Engineer: The target is a phage head-tail joining protein from Pseudovibrio: MNDVTMLEVVAFEALVSSPDGYGNKTAGYETQFEVRAHFRYLRGGESVIGARLEGIQPVVVTIWRSPDTEAIQTSWRMKDLITGTVYAVRTKVPSDDHLCFELTCESGEIDG

The starting binder is: SEANLILEFLRDQVFYLKKRKDENENYEEIAKELKKLIIFLEEAREKGNVREAIKEIKKRLESIAKRISDPILKKYFDLFINKIAKILQ

Modelled complex:
Amino acid sequence: MNDVTMLEVVAFEALVSSPDGYGNKTAGYETQFEVRAHFRYLRGGESVIGARLEGIQPVVVTIWRSPDTEAIQTSWRMKDLITGTVYAVRTKVPSDDHLCFELTCESGEIDG
Amino acid sequence: SEANLILEFLRDQVFYLKKRKDENENYEEIAKELKKLIIFLEEAREKGNVREAIKEIKKRLESIAKRISDPILKKYFDLFINKIAKILQ
Repeated sequence: MNDVTMLEVVAFEALVSSPDGYGNKTAGYETQFEVRAHFRYLRGGESVIGARLEGIQPVVVTIWRSPDTEAIQTSWRMKDLITGTVYAVRTKVPSDDHLCFELTCESGEIDG
Repeated sequence: SEANLILEFLRDQVFYLKKRKDENENYEEIAKELKKLIIFLEEAREKGNVREAIKEIKKRLESIAKRISDPILKKYFDLFINKIAKILQ
């Protein structure tokens, strides 16, 4: 509890559709905001073991609640700005003390 | 530690407010006040008077929260102030 240090810096990116100038739409991720975060890499547990066997790294990401973080949706992605790693946002729940959001995120690299 | 928790909150609010300084004229001033509180608490850790510093920080945050017009941001300042109050009990 007292050791939750926000050592990572991440960008949250929303999936946005844009016209391409030819009457079509393109979808792309656009950065909505950057925020400091704490990562807790998951290990153990049945569902975590299954994800790791498929080459998916699940993490629990803790961020402070704010007008920015209230807007995060599970359709968005998160980019670790230090490593460049991109994570899918899977769930978003308030922490027990209601000061933070805890997100379950997964890096989606499956190389077999 | 409780001091590290408070530092992390303060740093996050500075980060947030500086990104949005064009949206509210008070945000740059508030961010500067919060940065001073960060320095104040860091110095107090070195000197060993952390508890007195936390008491002063709570008082300053209460004043700052009254100047926040965004109801969501104010709510989270108030929640954190309550957390500090519990730390001080």

Analyst: Every structure and outcome here is a computed prediction, not an experimental measurement.

Engineer: The first round makes Lys36→Glu and Tyr76→Phe in the binder. What's the predicted effect on binding?

Analyst: Negative. One mutation reverses a charge in helix 2, and the other removes a hydroxyl in helix 4. Neither the starting binder nor the variant can be placed reliably on the target, so no contacts explain the loss.

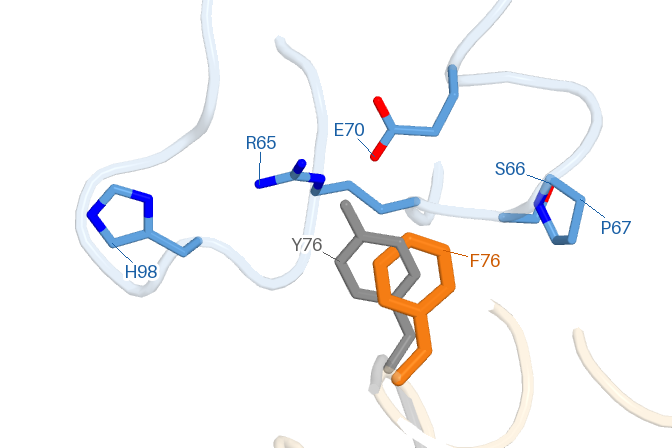
Tyr76→Phe near target Arg65, Pro67 and Glu70, with the old side chain gray, the new one orange and target residues blue. These views use one predicted model apiece and draw its polar contacts as dashes; a bond that most other predictions lack is treated as absent in the text.

Engineer: What's the likely effect of Leu79→Tyr with Lys83→Met?

Analyst: Likely a loss in binding. Helix 4 gains an aromatic ring and gives up a positive charge, but the binding arrangement remains uncertain, and neither mutation can be singled out.

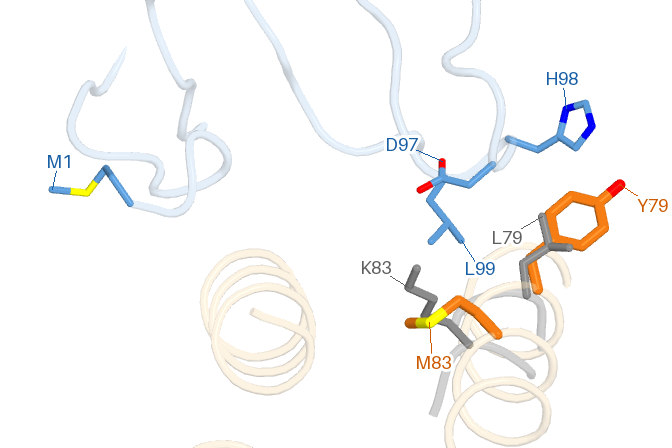
Leu79→Tyr and Lys83→Met with target Met1, Asp97, His98 and Leu99.

Engineer: Does the Phe80→Glu variant bind more tightly than the starting design?

Analyst: No, it is predicted to bind less tightly. An acid replaces a hydrophobic ring in helix 4. That could cost packing, though there is no dependable complex to confirm it.

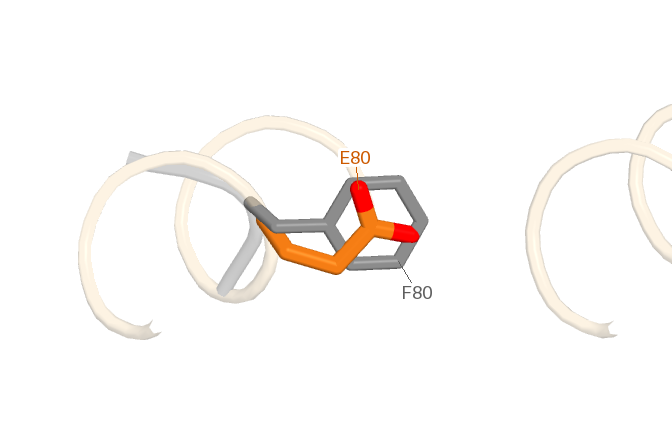
Phe80→Glu, with the old binder laid onto the new pose and no target residue near enough to draw.

Engineer: How is Glu8→Arg expected to affect binding?

Analyst: Negatively. This charge reversal in helix 1 leaves the binder's placement unresolved, so the cause is unclear. The starting sequence remains the best design so far.

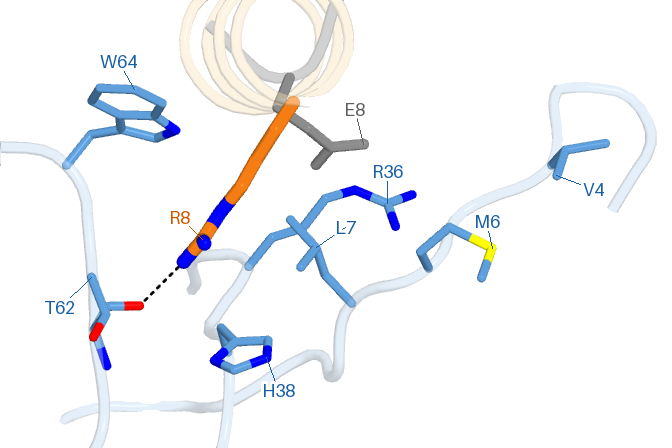
Glu8→Arg among target residues including Met6, Arg36 and Trp64.

Engineer: What's the likely effect of Leu73→Gln with Tyr76→Phe?

Analyst: Likely a large gain in binding, and both carry forward. The binder now has a defined position, with Gln73 in helix 4 against target Pro67 and Phe76 against target Arg65 and Glu70. Glutamine may suit a partly exposed edge, while a phenyl ring can lie along the carbon stems of charged side chains. Tyr76→Phe also appears in the losing first round, but neither mutation is tested alone, so the credit belongs to the pair.

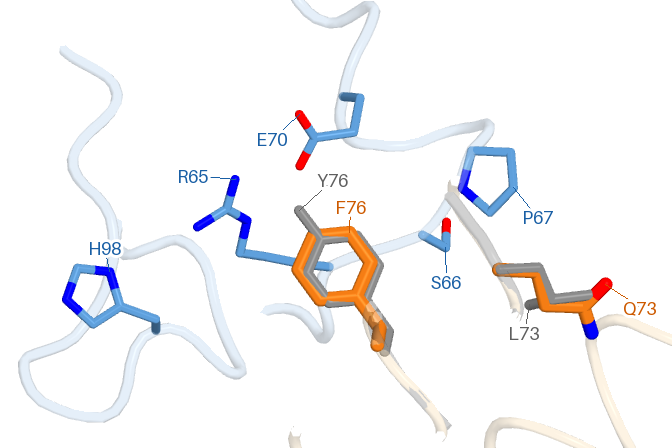
Leu73→Gln and Tyr76→Phe with target Arg65, Ser66, Pro67 and Glu70.

Engineer: Does adding Phe9→His and Phe76→Met give tighter binding than the best design so far?

Analyst: No, far weaker binding is predicted. Binder Phe9, in helix 1, rests on target Trp64, and binder Phe76 on target Arg65 and Glu70. With polar histidine and flexible methionine in their places, the complex is no longer well defined. Losing either phenyl ring could be responsible.

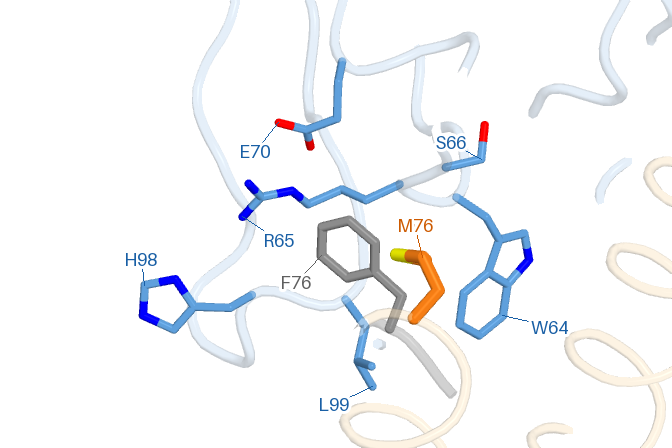
Phe76→Met near target Trp64, Arg65 and Glu70, with the variant laid onto the earlier design's pose.

Engineer: What's the computed effect of Ile72→Met?

Analyst: Negative. Ile72 in helix 4 touches target Pro67. Methionine keeps that contact and reaches target Glu70, while binder Phe76 picks up target Ser66. Those additions don't explain a loss; perhaps the stiffer, branched isoleucine fits better.

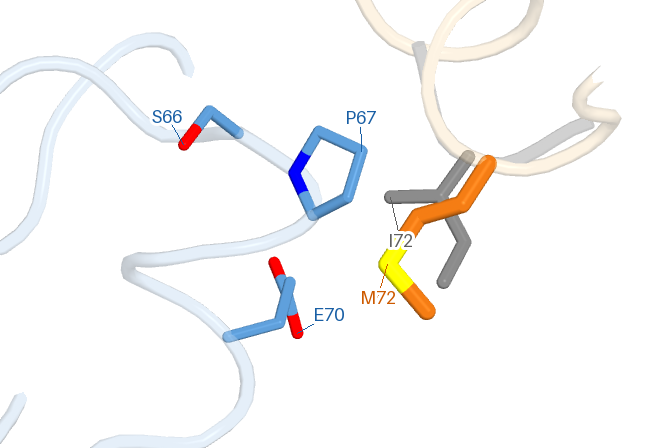
Ile72→Met beside target Ser66, Pro67 and Glu70.

Engineer: What is Glu8→His likely to do?

Analyst: It likely causes a large loss in binding. Binder Glu8 lies against target Thr5, hydrogen-bonds to the backbone of target Met6 and forms a salt bridge with target Arg36. With histidine, no reliable arrangement emerges, plausibly because a mostly neutral ring cannot replace the carboxylate in that network.

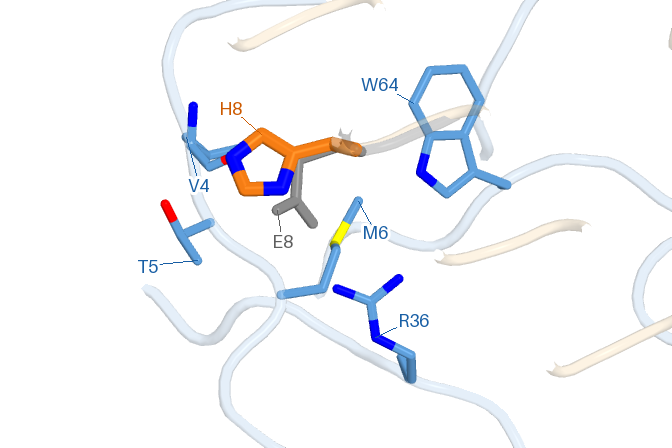
Glu8→His near target Thr5, Met6 and Arg36, with the variant laid onto the earlier design's pose.

Engineer: Does the Asp12→Glu variant bind more tightly than the best design so far?

Analyst: Yes, more tightly in the prediction, so Glu12 stays. Both acids contact target Trp64 from helix 1, but glutamate adds a salt bridge to target Arg36, probably because its extra methylene supplies the reach. Binder Lys19 also comes to rest against target Glu34.

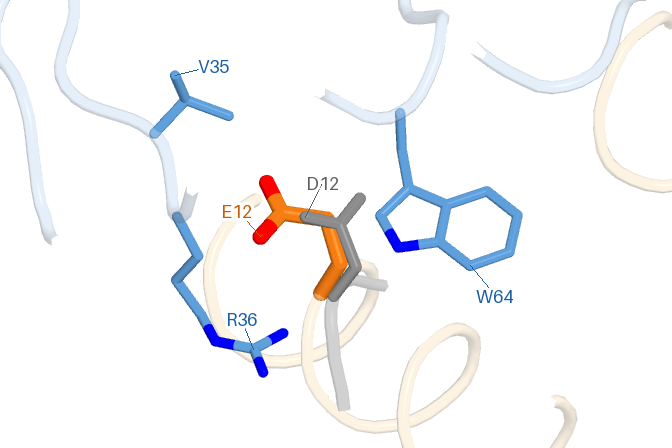
Asp12→Glu with target Val35, Arg36 and Trp64.

Engineer: And the predicted effect of Glu12→Gln, briefly?

Analyst: Strongly negative. Glutamine still touches target Trp64, but a hydrogen bond to the backbone of target Arg36 replaces the salt bridge. A new contact between binder Arg11 and that arginine doesn't compensate. Aspartate has the charge and glutamine the length, so this position appears to need both together.

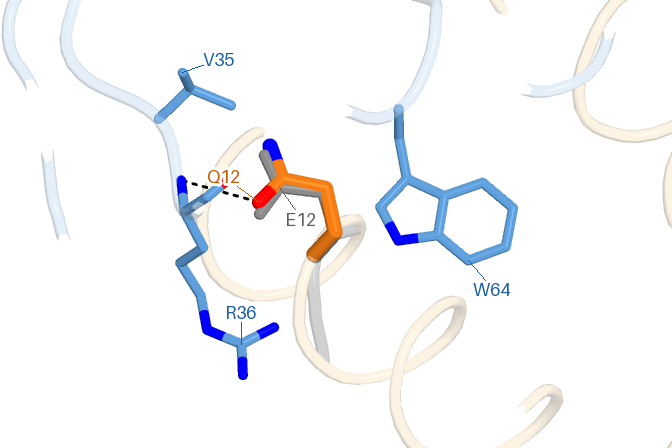
Glu12→Gln with target Val35, Arg36 and Trp64.

Engineer: What's the likely effect of Leu5→Phe with Arg20→His?

Analyst: Likely a gain in binding, and both helix 1 mutations are kept. Where Leu5 meets target Trp64, the larger Phe5 spans target Trp64 and Leu99. His20 trades arginine's salt bridge with target Asp68 for a hydrogen bond. Broader hydrophobic coverage may help, but the two contributions can't be separated.

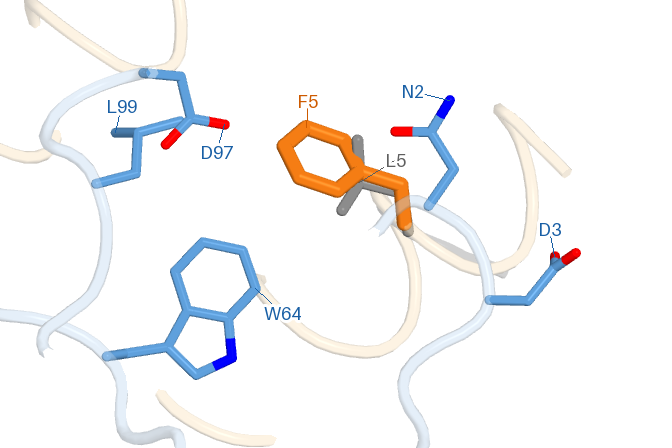
Leu5→Phe among target residues including Asp3, Trp64 and Leu99.

Engineer: Does a variant with Lys19→Pro and Phe76→Val bind more tightly than that design?

Analyst: No, it is modelled as binding far less tightly. Lys19 has packing and a salt bridge with target Glu34, whereas proline makes no lasting contact and may distort helix 1. The smaller Val76 retains target Arg65 but loses target Glu70, which binder Ile72 now touches.

The disruption spreads: binder Glu8 loses its hydrogen bond to target Met6, and binder Phe15 and Phe80 part from target Val9 and Trp64, respectively. Either mutation, or both, could be the cause.

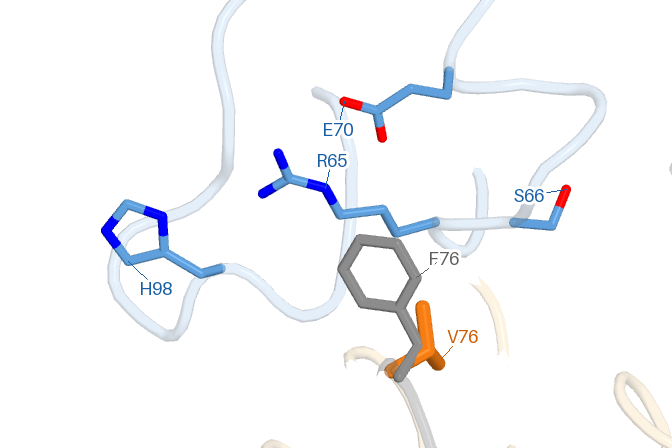
Phe76→Val with target Arg65, Ser66, Glu70 and His98.

Engineer: What's the expected effect of Phe5→Asp?

Analyst: Negative. The ring's contacts with target Trp64 and Leu99 disappear. Aspartate hydrogen-bonds to the backbone of target Asp3 but also sits near its negative charge. Lost packing and repulsion probably outweigh the new bond.

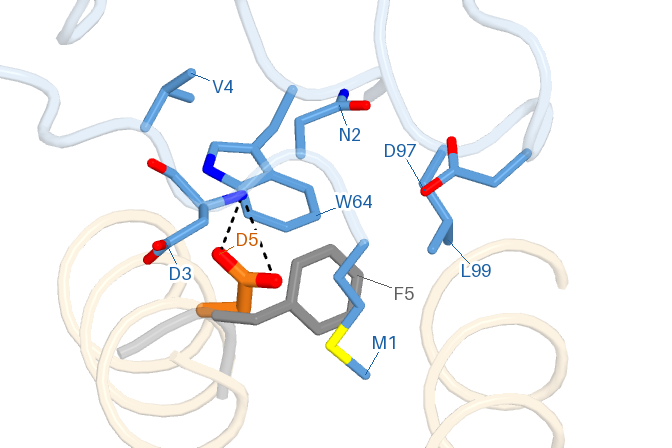
Phe5→Asp among target residues including Asp3, Trp64 and Leu99.

Engineer: What's the likely result of Phe80→Lys?

Analyst: Likely a large loss in binding. Phe80 covers target Trp64 and Leu99 from helix 4, and the lysine variant has no clear position on the target. A charged amine seems poorly suited to this hydrophobic patch, consistent with the earlier loss for glutamate here.

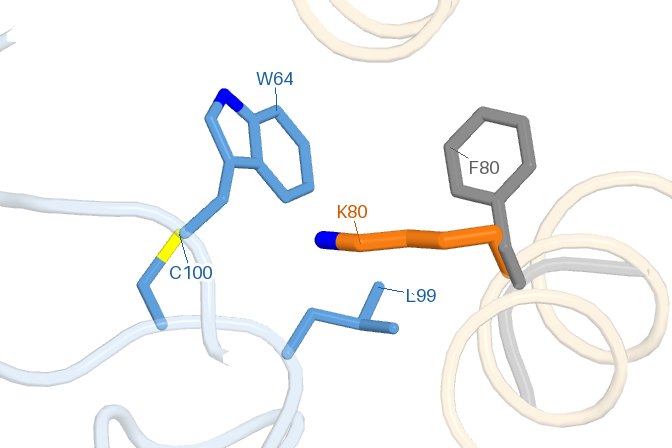
Phe80→Lys near target Trp64, Leu99 and Cys100, with the variant laid onto the earlier design's pose.

Engineer: Does the Lys19→Gln variant bind more tightly than the best design so far?

Analyst: Yes, tighter binding is predicted, and Gln19 carries forward. It gives up the salt bridge to target Glu34 but still lies against that residue and hydrogen-bonds to its backbone. An exposed salt bridge can be worth little in water, so a well-placed amide may do more. Unlike proline, glutamine also sits comfortably in a helix.

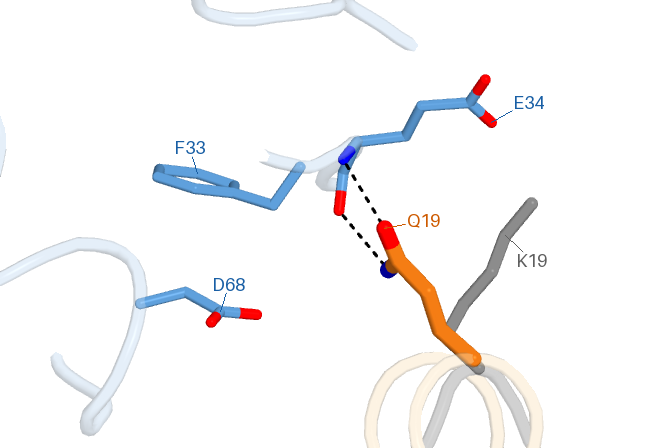
Lys19→Gln with target Phe33, Glu34 and Asp68.

Engineer: Briefly, what's the predicted effect of Glu8→Lys with Asp70→Tyr?

Analyst: Strongly negative. Beforehand, binder Glu8 engages target Thr5, Met6 and Arg36, while Asp70, in a binder loop, touches target Pro67. Afterward, the docking is uncertain. Lysine could repel target Arg36, which fits the losses with arginine and histidine at position 8, but the bulky tyrosine may contribute too.

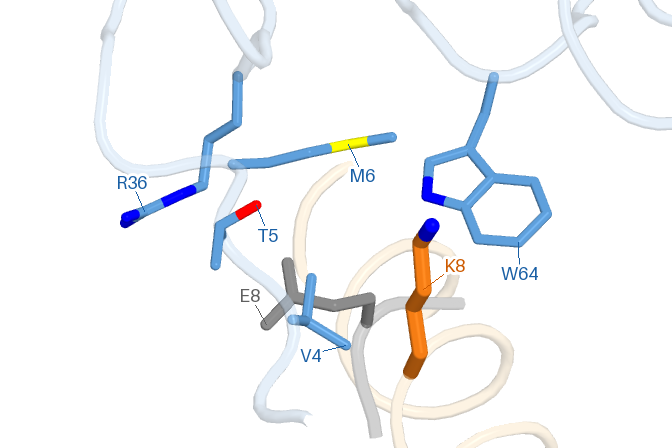
Glu8→Lys with target Thr5, Met6, Arg36 and Trp64.

Engineer: What's the likely effect of Ile87→Phe?

Analyst: Likely no real change in binding. Neither side chain makes a persistent target contact from this part of helix 4, which may be why the hydrophobic swap matters so little. Ile87 stays.

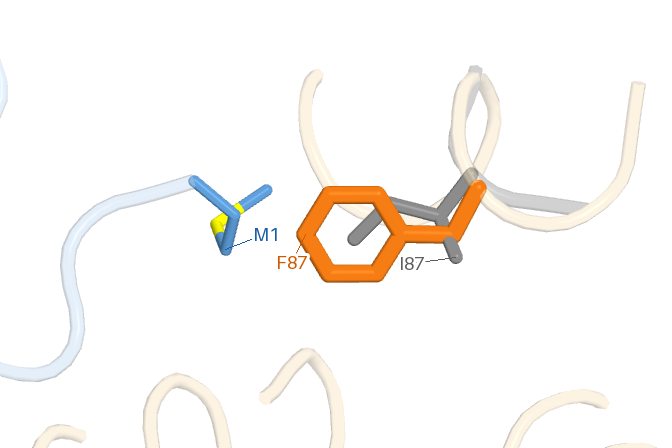
Ile87→Phe with target Met1.

Engineer: Which design is best overall?

Analyst: The one carrying Leu5→Phe, Asp12→Glu, Lys19→Gln, Arg20→His, Leu73→Gln and Tyr76→Phe. It is predicted to bind far better than the start, with a confidently modelled interface. Its sequence is: SEANFILEFLREQVFYLKQHKDENENYEEIAKELKKLIIFLEEAREKGNVREAIKEIKKRLESIAKRISDPIQKKFFDLFINKIAKILQ

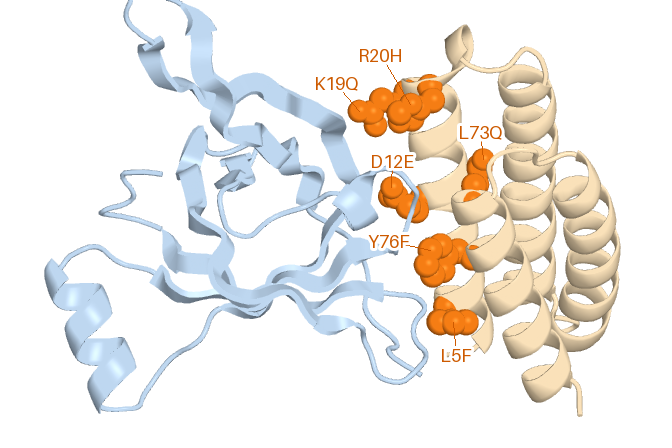
The whole final complex, with the target pale blue, the binder pale orange and side chains that differ from the start as orange spheres.

Engineer: What does this target want from a binder?

Analyst: The predictions favor aromatic packing around target Trp64, next to acids that reach target Arg36. Binder Phe5, Phe9 and Phe80 gather on the tryptophan, with Phe80 also covering target Leu99. Binder Glu8 and Glu12 pair with the arginine and hydrogen-bond to the target backbone. Farther along helix 1, glutamine is favored at position 19, where it meets the backbone of target Glu34.

Around the target's Arg65 to Glu70 stretch, the favored design places binder Phe76 on Arg65 and Glu70, binder Ile72 and Gln73 on Pro67, and binder His20 on Asp68. Of those four, only position 72 is tested alone. Binder Phe15, Tyr16 and Lys83 also make contacts, with target Val9, Pro67 and Asp97 among their respective partners, though their individual worth is unknown.

The predictions argue against charges at binder positions 5 and 80, replacing Glu8, and shortening or neutralizing Glu12. Paired mutations also cast doubt on histidine at 9, proline at 19, and methionine or valine at 76. Extra contacts alone are not enough, as Ile72→Met shows: the favored side chains appear to match their patch of target in shape, reach and charge.